The target is an Hpt domain-containing protein from Mesorhizobium.

Target sequence: MISDPWNQIRKRFVERCRGDLHRLRESRSSGAYRDSAETLSVLVAIAHSLAGAGGTLGFPEISSRAVELESLLIEGKIDDRTSAALDQLIQAVETVSDRSD

Starting binder sequence: NLEISEEERRKLIRIAREFIRFLREKYGFDPREVKRTGKSYRILDEASREFFDEQSPEGKKVFISVLEIALDGGLDFLDILVYVELLEELQ

Modelled complex:
């Protein structure tokens, strides 16, 4: 157990999720990504990172929701679908952030 | 990348190339062509774990280092694999 590098890197991802959760919630609450290219770019970057890291490290729910959100944001679809996708990603990240492997 | 030695960089590139070959041969998975979906990431996860388990103790450490670089840099692991593939084509 002590020398399990998969467990260690997965724990680092969970810690990243805790920080990302804060940022995702703020973005959802403020809605600033609708009006600011800079804020939109930050949200896209968070989604992109979660999609890749989540998928690689065995968190497929996070990866799936992050891919969907990133796709909508890049296509410029800032509507109810985008809000729903962000809510779904937040929920997936919350599930992981509130538990420890 | 910025703070790793030349020797470490070579080891990281070598194991990434081996993993790309493993993906192609065993899973029919091409990092440059795959559509990035939840399904493809599940395949990547399965392949990554299988490849890791097959590596020597030293290879295990090097492979984890590639994943750590992706995580620390906020990068998609697939982007790293594509980058490594492009390096091979230029050389």
């Amino acid at each position: 157990m002590i020398s399990d590098p998969w467990n260690q890197i997965r724990k680092r991802f969970v810690e990243r999720c805790r920080g990302d959760l804060h940022r995702l919630r703020e973005s959802r609450s403020s809605g600033a990504y609708r009006d600011s290219a800079e804020t939109l770019s930050v949200l896209v970057a968070i989604a992109h990172s979660l999609a890749g890291a989540g998928g690689t490290l065995g968190f497929p729910e996070i990866s799936s929701r992050a891919v969907e959100l990133e796709s909508l944001l890049i296509e410029g679809k800032i509507d109810d679908r985008t809000s729903a996708a962000l809510d779904q990603l937040i929920q997936a990240v919350e599930t992981v952030s509130d538990r420890s492997d | 990348n910025l703070e790793i030695s030349e020797e470490e960089r070579r080891k990281l590139i070598r194991i990434a190339r081996e993993f790309i070959r493993f993906l192609r041969e065993k899973y029919g998975f091409d990092p440059r062509e795959v559509k990035r979906t939840g399904k493809s990431y599940r395949i990547l996860d399965e392949a990554s774990r299988e490849f890791f388990d097959e590596q020597s103790p030293e290879g295990k450490k090097v492979f984890i280092s590639v994943l750590e670089i992706a995580l620390d840099g906020g990068l998609d692991f697939l982007d790293i694999l594509v980058y490594v593939e492009l390096l091979e084509e230029l050389q």

All structures and changes in binding described here are computed predictions, not measurements.

The first variant, D79Q, is predicted to bind about as tightly as the starting design. Aspartate and glutamine at this site in binder helix 4 both hydrogen-bond to target H48, suggesting that the bond needs no negative charge. Elsewhere, binder R36 gains a salt bridge to target E70 and binder D45 meets target G58, without net benefit. D79 stays.

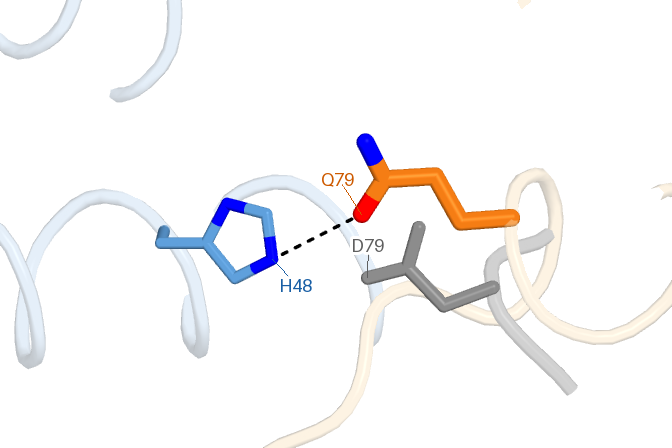
D79Q beside target H48, with the old side chain in gray, the new one in orange and the target in blue. Here and below, any dashes link polar atoms that lie close in one sampled model; the text counts only contacts that most of the models share.

G38A, in binder helix 2, is predicted to bind more tightly. Glycine only grazes target S64, whereas the methyl group of alanine packs against it. Filling this small gap probably helps, as may alanine's greater preference for a helix. This variant becomes the running best.

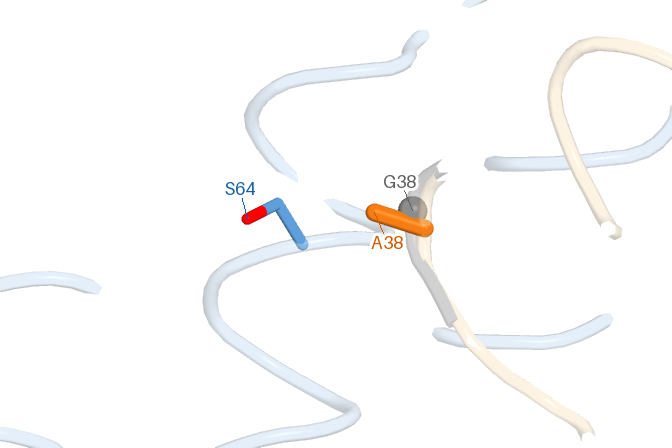
G38A beside target S64.

With Y41M, predicted binding is weaker. The tyrosine, also in helix 2, covers target A51, G52, G55 and V67, while methionine keeps only G55. Binder A38 also loses target S64, and binder D76 loses target G52. Small residues leave a helix surface open, and a broad ring seems to cover it better than a flexible chain. Y41 is retained.

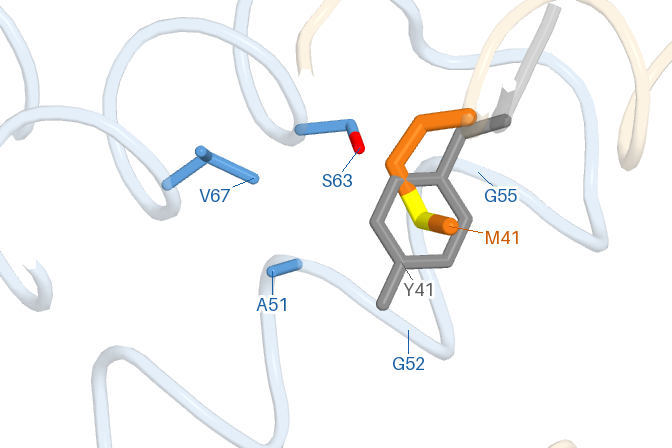
Y41M with target A51, G52, G55, S63 and V67.

F52H leaves predicted binding essentially unchanged. Both rings pack on target W6 from helix 2. Histidine adds a hydrogen bond to the tryptophan, but binder F63 loses its contact with that same residue, so gain and loss may cancel. The running best keeps F52.

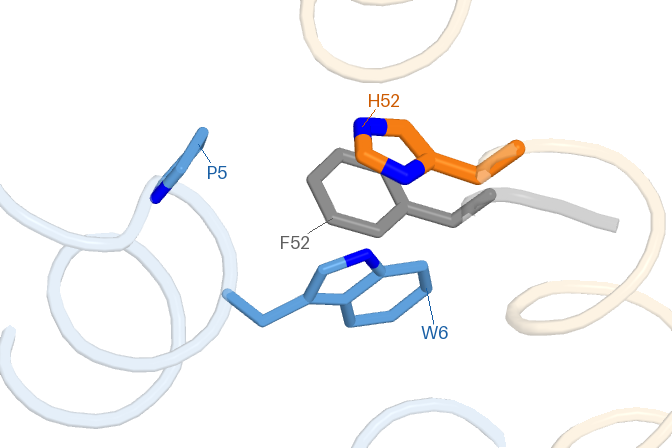
F52H with target P5 and W6.

Lengthening a binder loop residue with D76E gives a variant predicted to bind more weakly. Either acid packs on target H48 and G52, so the contacts do not explain the difference. The shorter side chain may simply fit the loop better, and it stays.

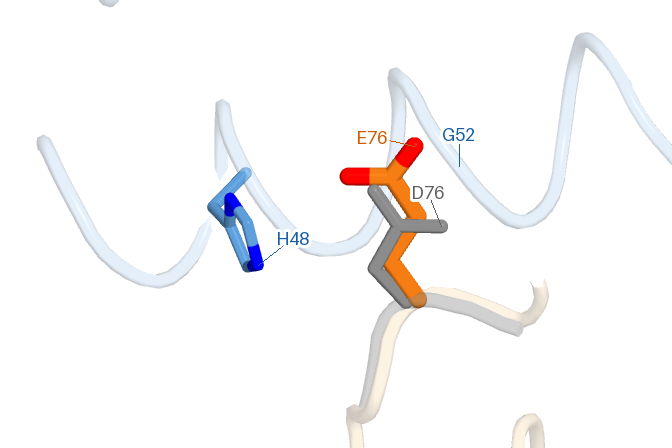
D76E with target H48 and G52.

R36K, in another binder loop, is predicted to weaken binding. Arginine brushes target H48 and V67, and lysine brushes only V67. Nearby, binder A38 loses target S64, and binder Y41 gives up target A51 and G52 for S63. Although binder L71 gains target L57, the disturbed packing of helix 2 probably costs more. The mutation is dropped.

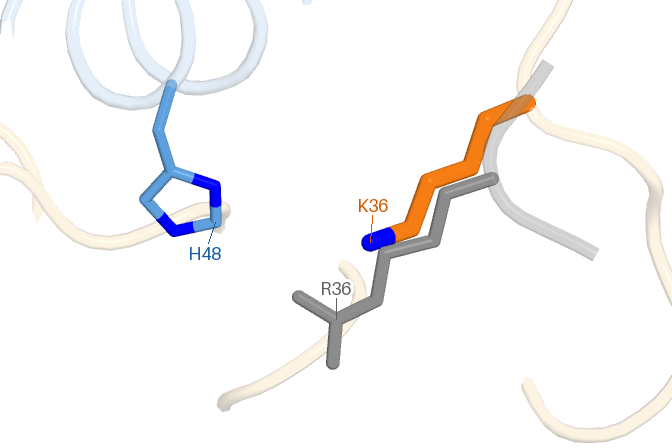
R36K near target H48.

The L71Y variant is also expected to bind more weakly. From binder helix 3, leucine packs on target R12 and F13, whereas tyrosine lies against target I9, A53, T56 and L57. The backbone hydrogen bond to target R16 survives and binder D72 adds another, but binder D76 loses target G52. The larger ring finds new partners, apparently without making up for those it leaves. L71 remains.

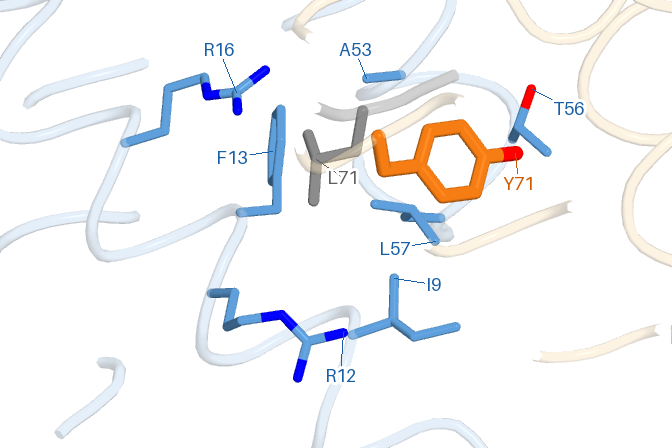
L71Y among target I9, R12, F13, R16, A53, T56 and L57.

R14K makes no appreciable difference to predicted binding. Neither side chain has a lasting contact with the target from this site in binder helix 1, and the charge is conserved. The running best is unchanged.

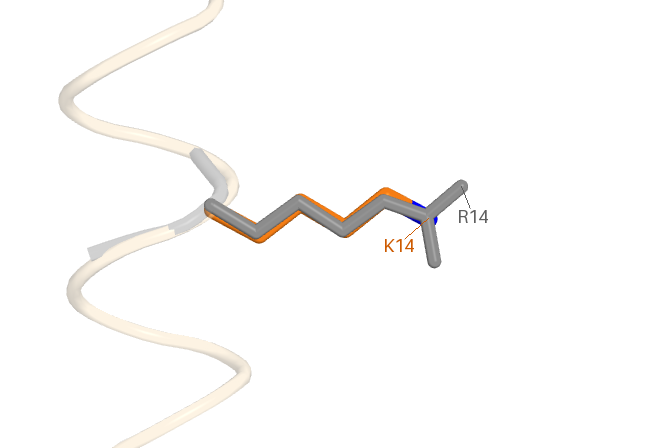
R14K, with no target residue close enough to be drawn.

For R49K, in helix 2, predicted binding stays about level. Arginine forms a salt bridge with target D4, packs on target W6 and lies near the like charge of target R10. Lysine loses the bridge but keeps the other two features, which suggests that the bridge contributes little. R49 is kept.

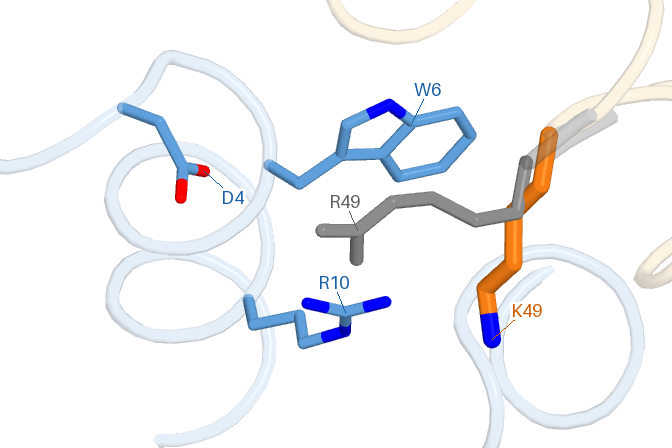
R49K with target D4, W6 and R10.

I64K is predicted to bind more weakly. The isoleucine in helix 3 packs on target P5 and W6, while lysine keeps P5 and exchanges W6 for target Q8 and I9. A branched hydrocarbon is probably a better partner for this largely nonpolar patch than a flexible, charged chain. I64 stays.

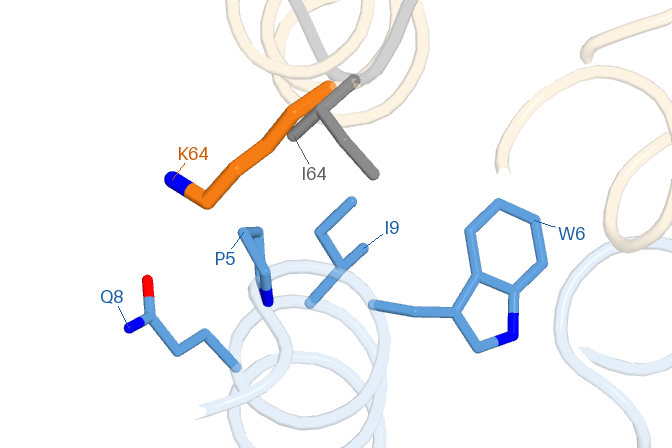
I64K with target P5, W6, Q8 and I9.

Tighter binding is predicted for R36Y. Where arginine only skims target H48 and V67, tyrosine packs against H48. A rigid aromatic ring plausibly settles on the histidine better than either arginine or the lysine tried earlier. Y36 joins A38 in the running best.

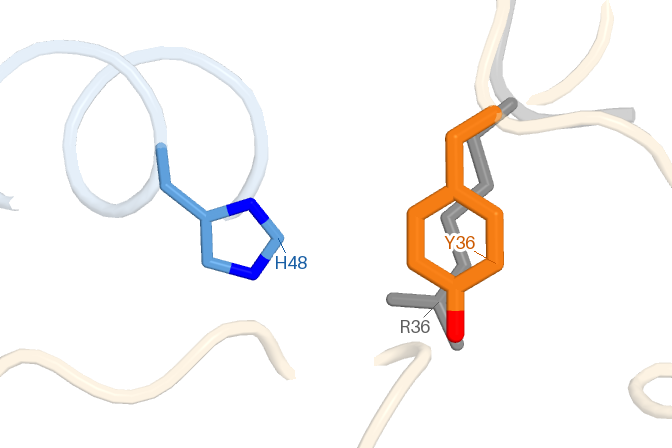
R36Y beside target H48.

The L44K variant is predicted to bind much more weakly. Leucine, in helix 2, makes only glancing contact with target T56. Lysine hydrogen-bonds to T56 and to the backbone of target G52, and binder D45 and L67 gain contacts with target G55 and T56, respectively. Binder A38, however, loses target S64. A likely reading is that the new bonds cannot repay the cost of stripping water from a charge inside the interface. L44 is retained.

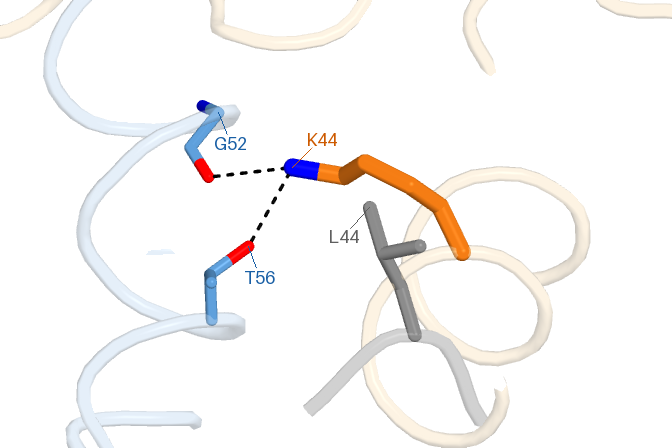
L44K with target G52 and T56.

Tried again with Y36 present, R49K is predicted to bind more tightly. In this background arginine packs on target W6 but has no salt bridge to lose. Lysine keeps W6, though it comes near the positive charge of target R10, and binder G74 gains a backbone hydrogen bond to target S49. That distant bond may account for the benefit. Given the earlier neutral result, the effect seems to depend on context. K49 enters the running best.

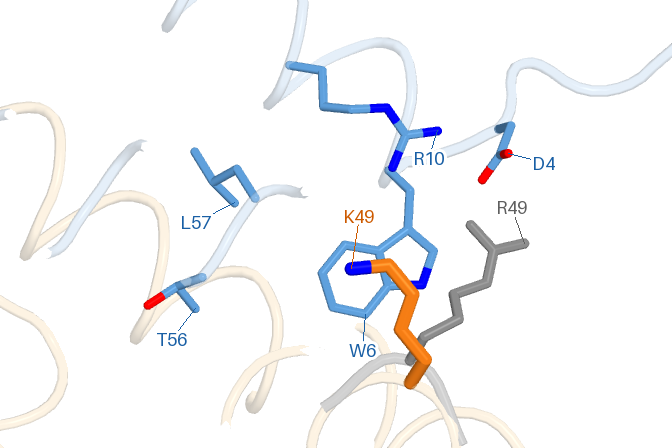
R49K with target D4, W6, R10, T56 and L57.

F77Q sharply weakens predicted binding. Both residues pack on target T56 from helix 4, so the contacts alone do not explain the size of the loss. Phenylalanine may supply nonpolar bulk, both against the target and within the binder, that a polar amide cannot replace. F77 stays.

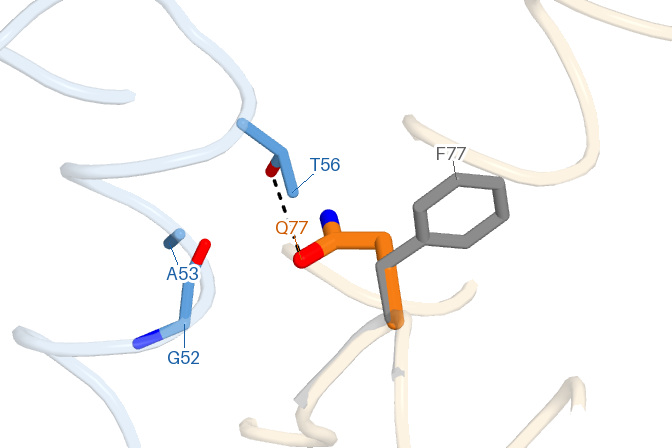
F77Q with target G52, A53 and T56.

D45G yields a variant predicted to bind more tightly. Aspartate packs on target T56 from helix 2, whereas glycine only lightly touches target G55 and T56. Binder L71 gains packing on target R16, and binder K49 no longer sits close to target R10, although binder Y41 loses G55. Removing a carboxylate pressed against an uncharged surface may let the partners settle more comfortably. G45 is carried into the running best.

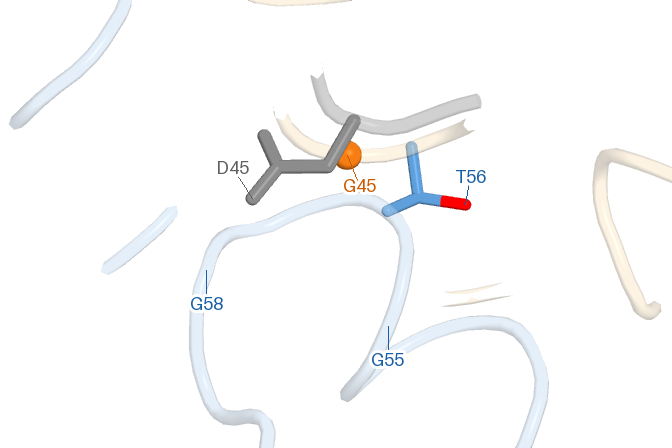
D45G with target G55, T56 and G58.

Predicted binding is virtually the same with E3N. The position lies in a loop near the binder's N-terminus, and neither residue makes steady contact with the target. E3 is left in place.

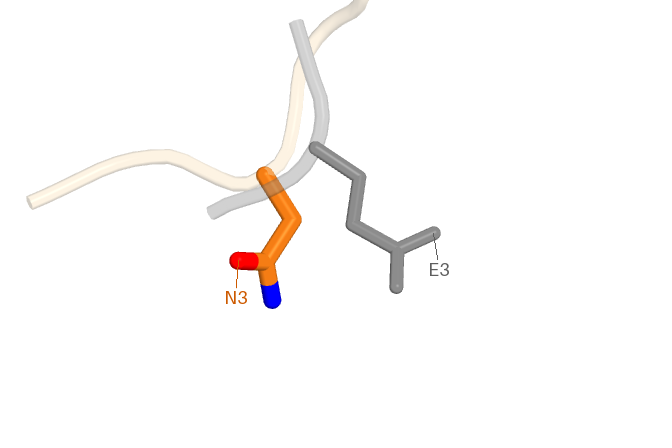
E3N, with no target residue near enough to be drawn.

The best design overall carries R36Y/G38A/D45G/R49K. It is predicted to bind much more tightly than the starting design, and its interface is modelled with confidence.

Final binder sequence: NLEISEEERRKLIRIAREFIRFLREKYGFDPREVKYTAKSYRILGEASKEFFDEQSPEGKKVFISVLEIALDGGLDFLDILVYVELLEELQ

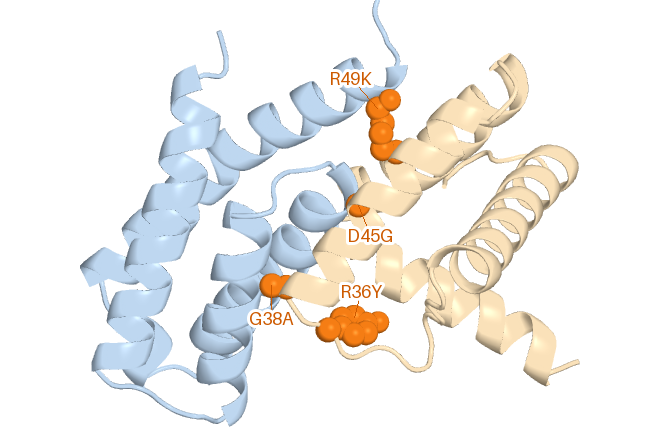
The final complex, with the target in pale blue, the binder in pale orange and the side chains that differ from the start as orange spheres.

Against this target, the predictions favor close, uncharged packing around the surface formed by target A51, G52, G55 and T56. Binder position 41 is best served by a broad ring, 77 by a nonpolar ring, 44 by a hydrophobic residue and 45 by glycine rather than aspartate. Nearby, they favor alanine at binder 38 against target S64, tyrosine at 36 against target H48, and the shorter acid at 76. Either aspartate or glutamine at 79 can hydrogen-bond to H48.

Around target W6, the predictions favor hydrophobic I64, accept phenylalanine or histidine at binder 52, and prefer lysine at 49 once Y36 is present. Binder L71 suits target R12, F13 and R16. The model also has binder L67 on W6, and binder E68 and D72 in salt bridges with R12, though these were never varied.

The substitutions to avoid, as predicted, are above all lysine at binder 44 and glutamine at 77, followed by lysine at 36 or 64, methionine at 41, tyrosine at 71 and glutamate at 76. An added hydrogen bond is no assurance of tighter predicted binding when it comes at the expense of existing packing.